Residue replacements in a minibinder against a Methanosarcinales RNA-binding protein

The target was an RNA-binding protein from Methanosarcinales, with the sequence: MKRLGTVLHRSGHRNLIIRGDEVRPDNVSGSLPKLNSVVVDKALNRIGTIASVFGPVKHPYFLVKGFKRIPDSETRALVNERVYIR

The starting binder had the sequence: DIIRVTVRVKGRSEEMIMSRDLAKKFLSNENFYKRILAVLVEVYDDKEEAEEWGEKFTEEIEKEMQ

Modelled complex:
């Protein structure tokens, strides 16, 4: 289980914007997660998959597309919480 | 795949990335552009600076999509 970053806010239907952790200059290119990786919360609940990446290489942002069955209350509670790649 | 570009504003440079599928939407859809700009405001904590970076980022993404 590898940390992805912190949920910045929700975006549209079931999507989350994740602020990635800052990457040291000497480790920038080797630390990007693969698209479509499954994202989980700290309790290992499955949240969705990484749909997009954008922004500074050393501080990347991710769009996570939430699974259809994820409750709105769960996505609201995730704002400012850390999420991970399984 | 992921597009990687160098963006320069006022003597500072950043390597920036964007997945190709997002780049297509970003260049063609004002709502996606506004979403990315809102993130840049968070990154730079300054709206004017974020707009400058957004303009240069757009230019570099356009070049790469050619």
């Amino acid at each position: 289980m590898k940390r992805l970053g912190t949920v910045l806010h929700r975006s549209g239907h079931r999507n989350l914007i994740i602020r990635g952790d800052e990457v040291r200059p000497d480790n920038v290119s080797g630390s990007l997660p693969k698209l479509n990786s499954v994202v989980v919360d700290k309790a290992l609940n499955r949240i969705g998959t990484i749909a997009s990446v954008f922004g500074p290489v050393k501080h990347p942002y991710f769009l996570v597309k939430g699974f259809k069955r994820i409750p709105d209350s769960e996505t609201r509670a995730l704002v400012n919480e850390r999420v991970y790649i399984r | 795949d992921i597009i990687r570009v160098t963006v320069r504003v006022k003597g500072r440079s950043e390597e920036m990335i964007m997945s190709r599928d997002l780049a297509k939407k970003f260049l063609s859809n004002e709502n996606f552009y506004k979403r990315i700009l809102a993130v840049l405001v968070e990154v730079y904590d300054d709206k004017e600076e974020a707009e400058e970076w957004g303009e240069k980022f757009t230019e570099e993404i356009e070049k790469e999509m050619q």

All structures and effects on binding described here came from computation, and none was measured.

Binder replacement Leu22→Val decreased predicted affinity relative to the starting design, which remained the baseline. In the first helix, leucine had reached target Ser52 and Phe54, whereas valine reached only Ser52. The shorter side chain probably left part of the aromatic ring uncovered.

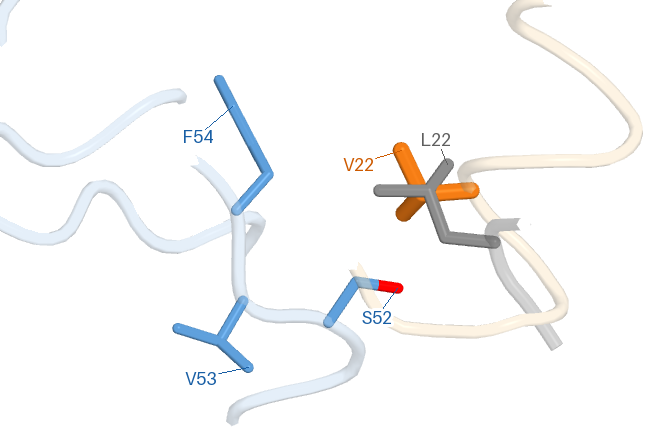
Leu22→Val near target Ser52, Val53 and Phe54, with the old side chain gray, the new one orange and target residues blue. Each close-up shows one of several predicted models, with close polar atoms joined by dashes; some don't hold up in repeat predictions, and the text doesn't count them.

Arg4→Lys/Ile17→Gln left predicted affinity about unchanged and was not kept. In the binder's first strand, Lys4 rested against target Val57, which arginine had only grazed. In the second strand, Gln17 retained the backbone hydrogen bond to target Gly55 but lost isoleucine's contacts with Leu32 and Val53. The gain and loss may have offset each other.

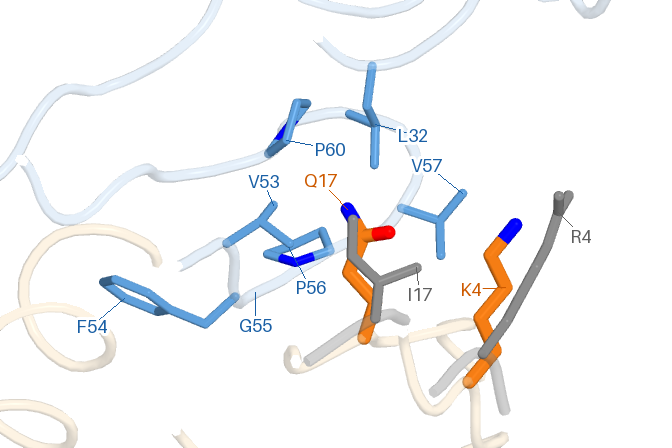
Arg4→Lys/Ile17→Gln with target Leu32, Val53, Gly55 and Val57.

Ile17→Met/Glu42→Val came out about level in the prediction, so the baseline stood. Methionine preserved isoleucine's contacts and added target Pro60, while binder loop position 42 met target Leu8 with either side chain. The extra nonpolar contact brought no evident benefit in this pairing.

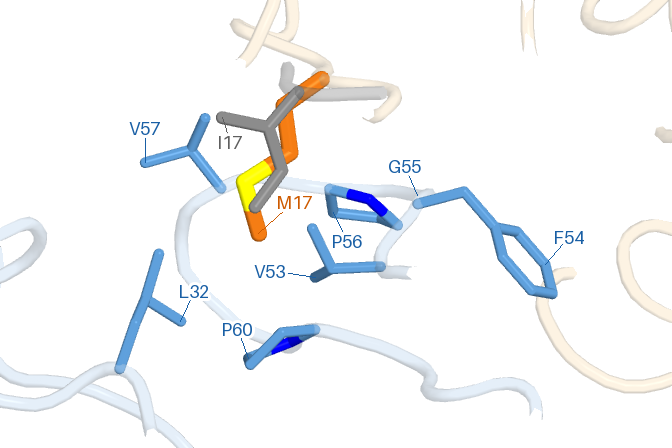
Ile17→Met with target Leu32, Phe54, Val57 and Pro60.

Arg35→Glu/Val39→Thr increased predicted affinity and became the baseline. Both positions lay in the binder's second helix. Arginine had only brushed target Ser11, whereas glutamate settled against it and formed a hydrogen bond. Thr39, similar in shape to valine, still touched target Phe54 and Tyr61. A carboxylate is a good acceptor for serine, making the new bond a plausible explanation, although neither replacement was tested alone.

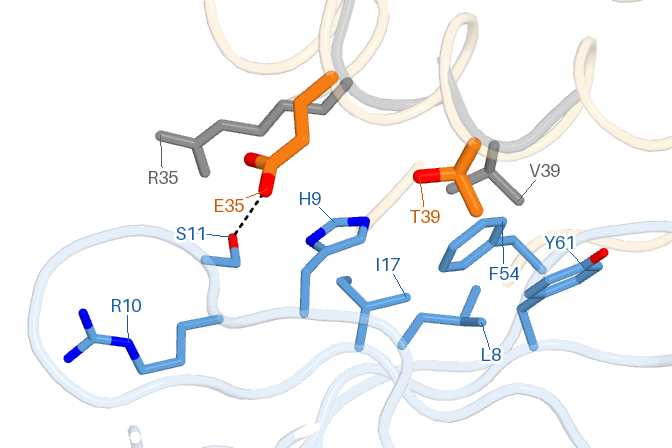
Arg35→Glu/Val39→Thr with target Ser11, Phe54 and Tyr61.

The Val43→Gly candidate was predicted to bind more tightly and was carried forward. Removing this loop side chain eliminated its contact with target Tyr61. Elsewhere, binder Ser19 gained contact with target Ser52, and binder Glu14 loosened from target Pro56. Glycine's flexibility may have let the binder settle differently, but the contacts did not clearly explain the gain.

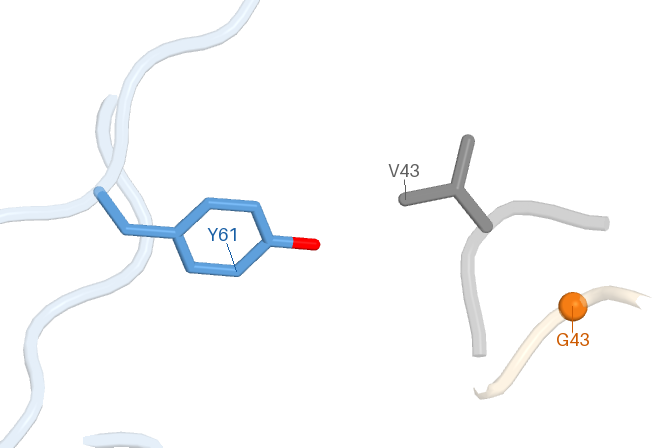
Val43→Gly beside target Tyr61.

Met18→Phe came out behind in the prediction and was dropped. Both side chains extended from the binder's second strand to target Phe54, so no lost partner accounted for the result. A rigid ring may have fitted there less well than flexible methionine.

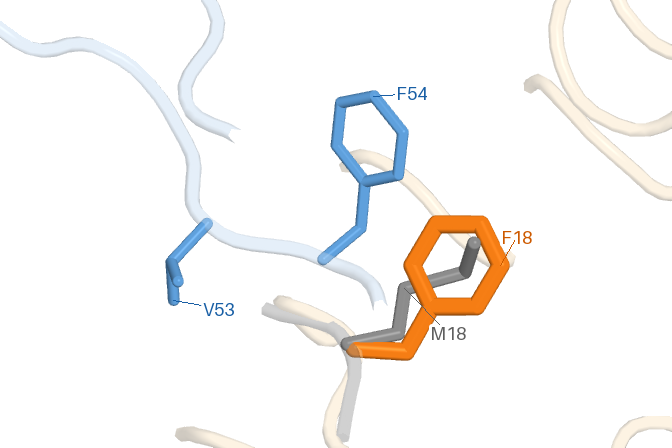
Met18→Phe beside target Val53 and Phe54.

With Glu14→Asp/Ser19→Thr, predicted affinity increased, and both second-strand replacements entered the baseline. Asp14 made no lasting contact, where glutamate had skimmed target Pro56. Thr19 kept the backbone pairing with target Val53 and the contact with Ser52. It gave up serine's additional hydrogen bond to Val53 but nestled against that residue and target Leu35. Threonine's extra methyl group and preference for strands may have helped, although its effect was not isolated.

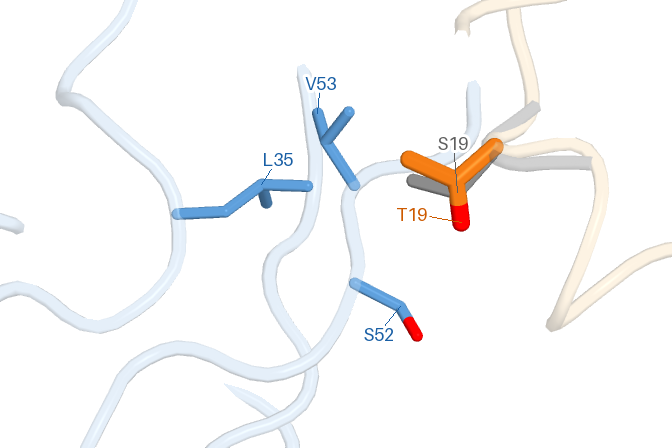
Ser19→Thr with target Leu35, Ser52 and Val53.

Glu15→Pro/Leu40→Ile sharply decreased predicted affinity and was discarded. In the binder's second strand, Pro15 maintained the backbone hydrogen bond to target Val57 and also leaned against that residue. In the second helix, Leu40 had touched target Phe54 and Tyr61, whereas isoleucine exchanged Tyr61 for Gly55. Branching closer to the backbone may have spoiled the fit against the two rings, but this candidate could not separate the replacements.

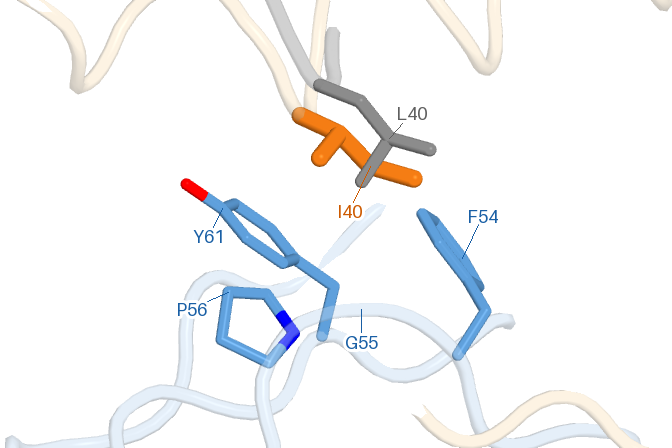
Leu40→Ile with target Phe54, Gly55 and Tyr61.

Glu15→Phe/Leu22→Tyr fell far behind the baseline in the prediction. Binder Phe15 added nonpolar contact with target Val57 while keeping the backbone bond, and Tyr22 reached target Leu63 as well as Ser52 and Phe54. These added contacts did not explain the loss, though either bulky ring could have crowded the interface.

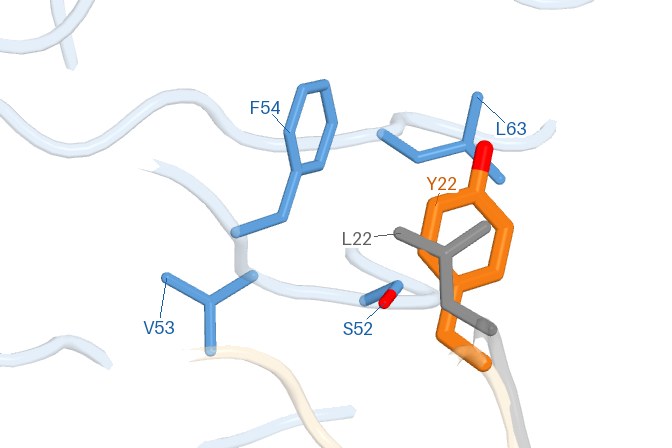
Leu22→Tyr with target Ser52, Phe54 and Leu63.

The Glu15→Pro/Ala38→Ser/Leu40→Ile candidate was predicted to bind much more weakly and was set aside. Position 38, in the binder's second helix, made no sustained contact with the target as either residue. Pro15 again lay against target Val57, and Ile40 again traded target Tyr61 for Gly55. Serine evidently did not rescue that pair.

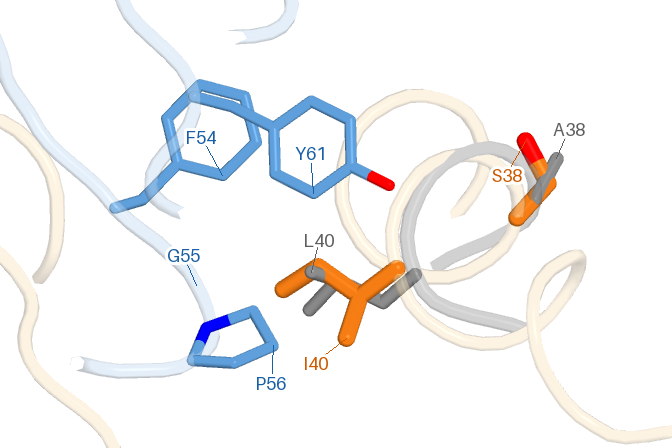
Ala38→Ser/Leu40→Ile with target Phe54, Gly55 and Tyr61.

Glu15→Pro/Tyr33→Arg/Leu37→Val came out ahead in the prediction and became the baseline. Pro15 held the backbone bond to target Val57, as proline can through its carbonyl oxygen. Second-helix positions 33 and 37 had no persistent target partner before or after, and binder Thr39 lost contact with target Phe54, so the contacts left the gain unexplained. Because proline was tolerated here, Ile40 became the likelier source of the earlier losses involving both.

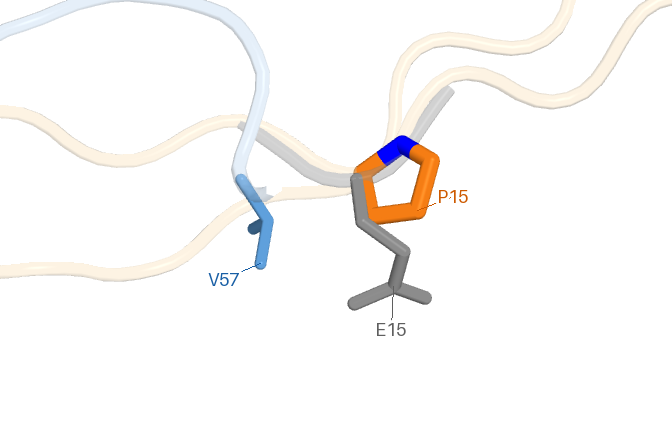
Glu15→Pro beside target Val57.

Ile17→Ser/Met18→Phe produced a large decrease in predicted affinity and was not retained. The binder's strand kept its backbone bond from position 17 to target Gly55 and its contact from position 18 to target Phe54. Phe18 had already been unfavorable alone. The larger loss suggested an added cost from small, polar serine, although the baseline had changed in between.

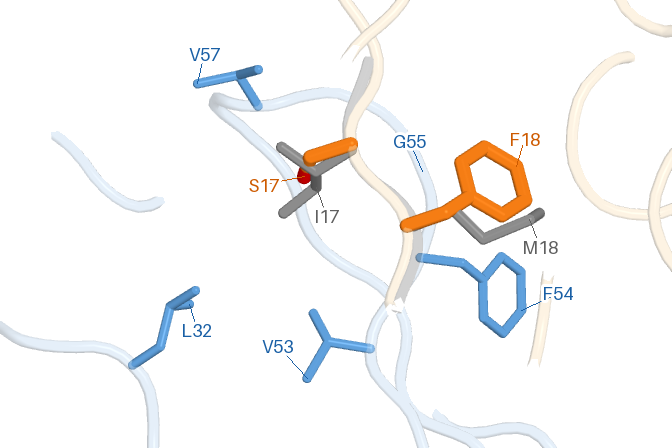
Ile17→Ser/Met18→Phe with target Leu32, Phe54 and Gly55.

For Thr39→Phe/Leu40→Met, predicted binding was much weaker than for the baseline. Binder Thr39 had formed a hydrogen bond to target His9 and touched Tyr61. Phenylalanine, lacking a hydroxyl, instead lay against target His9 and Ile17. Met40 lost leucine's contacts with target Phe54 and Tyr61 and only grazed Gly55, while binder Glu35 lost its close fit to target Ser11. The large ring may have displaced this face of the helix.

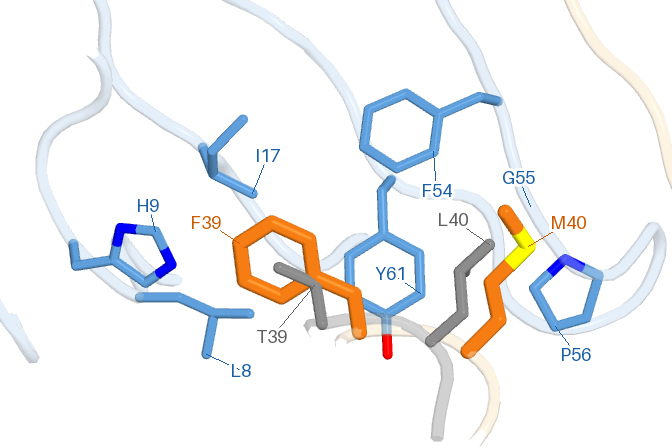
Thr39→Phe/Leu40→Met with target His9, Ile17, Phe54 and Tyr61.

Leu40→Ile/Glu49→Ile/Glu51→Arg decreased predicted affinity, leaving the baseline in place. Positions 49 and 51, in the binder's third helix, did not engage the target. Ile40 kept target Phe54 but met Gly55 and Pro56 in place of Tyr61. Binder Ile17 and Thr39 gained contacts with target Leu32 and Phe54, respectively, while Glu35 loosened from target Ser11. Every Ile40 candidate had thus lost that position's Tyr61 contact and fallen behind, suggesting a preference for leucine.

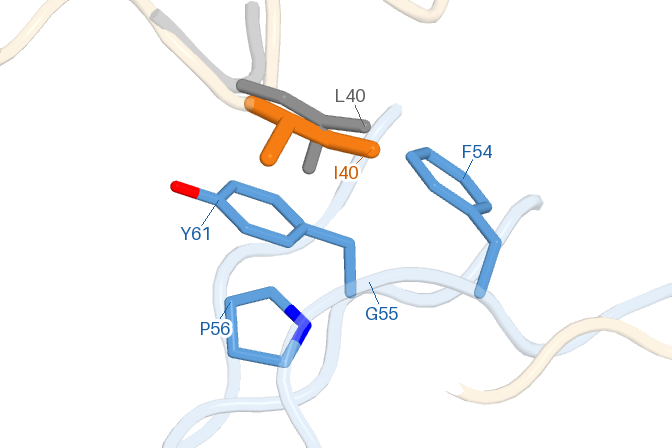
Leu40→Ile with target Phe54, Gly55, Pro56 and Tyr61.

Arg12→Lys/Lys47→Pro/Glu60→Gln made no appreciable difference to predicted affinity and was not adopted. Position 12 lay in the binder's second strand and the others in its third helix. None held a stable contact with the target in either form, consistent with the neutral result.

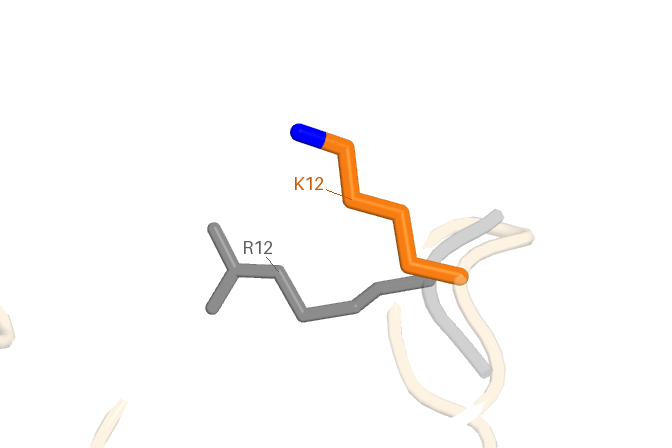
Arg12→Lys, with no target residue near enough to be drawn.

Met16→Phe/Phe32→Tyr came out far behind in the prediction and was discarded. In the binder's second strand, Phe16 rested on target Gly55 and Pro56, as methionine had. In the second helix, position 32 merely exchanged a glancing contact with target Ser11 for one with Leu63, while binder Glu35 lost its snug fit to Ser11. Either the rigid ring at position 16 or the added hydroxyl at position 32 may have disturbed the interface, but the contacts did not distinguish between them.

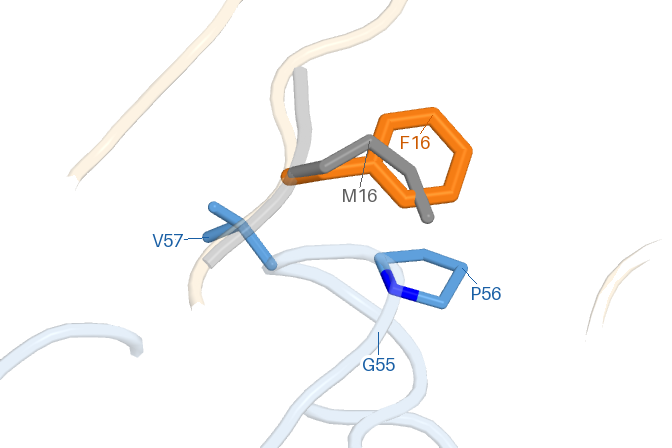
Met16→Phe with target Gly55, Pro56 and Val57.

Asp1→Gly was predicted to bind about as tightly as the baseline, which was retained. Neither residue at the binder's amino terminus engaged the target, so the acidic side chain probably mattered little there.

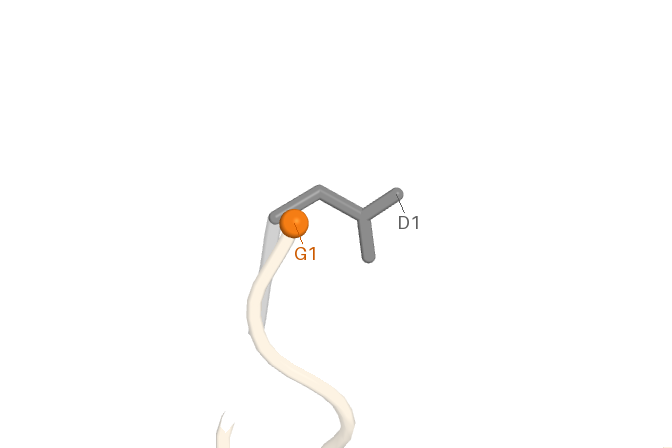
Asp1→Gly, with no target residue close enough to be shown.

Predicted affinity decreased with Arg4→Val/Met18→Ile/Leu40→Met, and the candidate was dropped. Binder Val4 lost arginine's faint contact with target Val57. Ile18 still met target Phe54, and Met40 this time reached both Phe54 and Tyr61. With the main partners preserved, altered side-chain shapes around these rings may have been responsible, although no single replacement could be blamed.

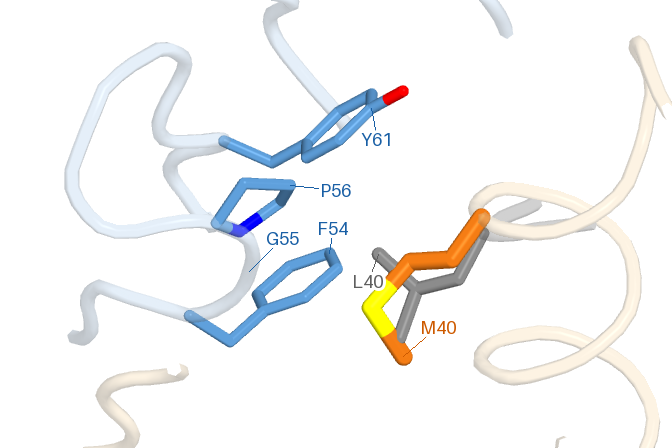
Leu40→Met with target Phe54, Gly55, Pro56 and Tyr61.

The Glu35→Asp candidate was predicted to bind more weakly and was not kept. Aspartate preserved the negative charge and the hydrogen bond from the binder's second helix to target Ser11, but lost glutamate's close fit against target His9 and Ser11. Because aspartate is just one methylene group shorter, the result suggested that reach mattered at this position.

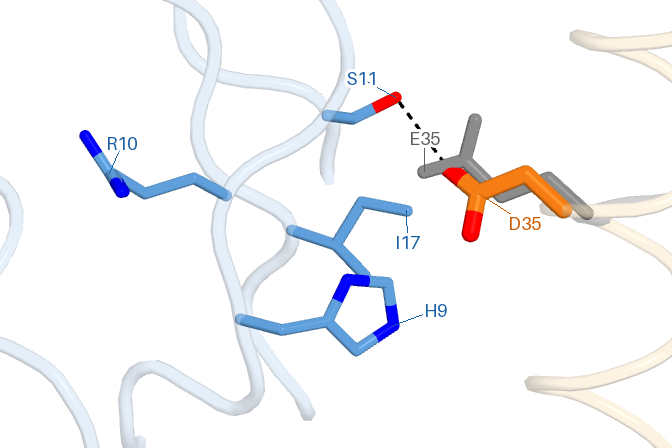
Glu35→Asp with target His9, Arg10, Ser11 and Ile17.

The best design was therefore the baseline established by Glu15→Pro/Tyr33→Arg/Leu37→Val, which also carried Arg35→Glu/Val39→Thr, Val43→Gly and Glu14→Asp/Ser19→Thr. It came out far ahead of the starting binder in the prediction, and its interface was modelled with confidence.

Its sequence was: DIIRVTVRVKGRSDPMIMTRDLAKKFLSNENFRKEIVATLVEGYDDKEEAEEWGEKFTEEIEKEMQ

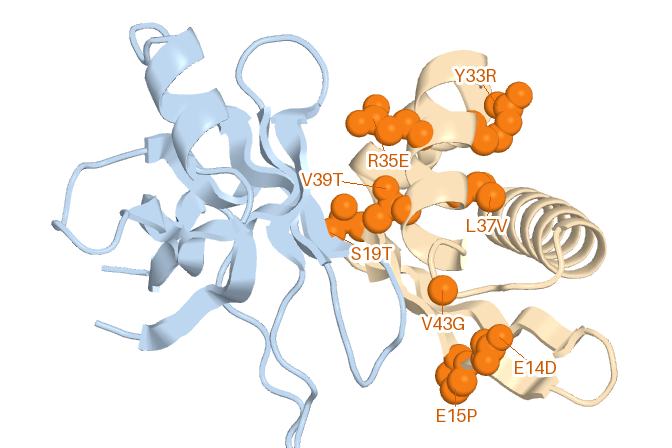
The whole final complex, with the target pale blue, the binder pale orange and side chains that differ from the start as orange spheres.

Overall, the predictions favored a binder strand that paired through its backbone at positions 15, 17 and 19 with target Val57, Gly55 and Val53, respectively. Proline was accepted at position 15, and threonine at 19 added nonpolar contact. Position 17 accommodated isoleucine and, in paired replacements, methionine or glutamine, whereas serine appeared costly. Flexible methionines suited position 16, over target Gly55 and Pro56, and position 18, against target Phe54. Binder Leu22, Ile36 and Leu40 completed an aliphatic cluster around Phe54, with Leu40 also reaching target Tyr61, while binder Ile2 covered target Val53. Beside this cluster, the favored design placed polar side chains: Glu35, long enough to lie against target His9 and Ser11 while bonding to the latter, and Thr39, bonded to His9.

The predictions argued against shortening binder Leu22 or Glu35 and against phenylalanine at position 18. Candidates with new aromatic rings at positions 15, 16, 22 or 39, or with isoleucine or methionine at 40, also fell behind, although those replacements were only tested alongside others.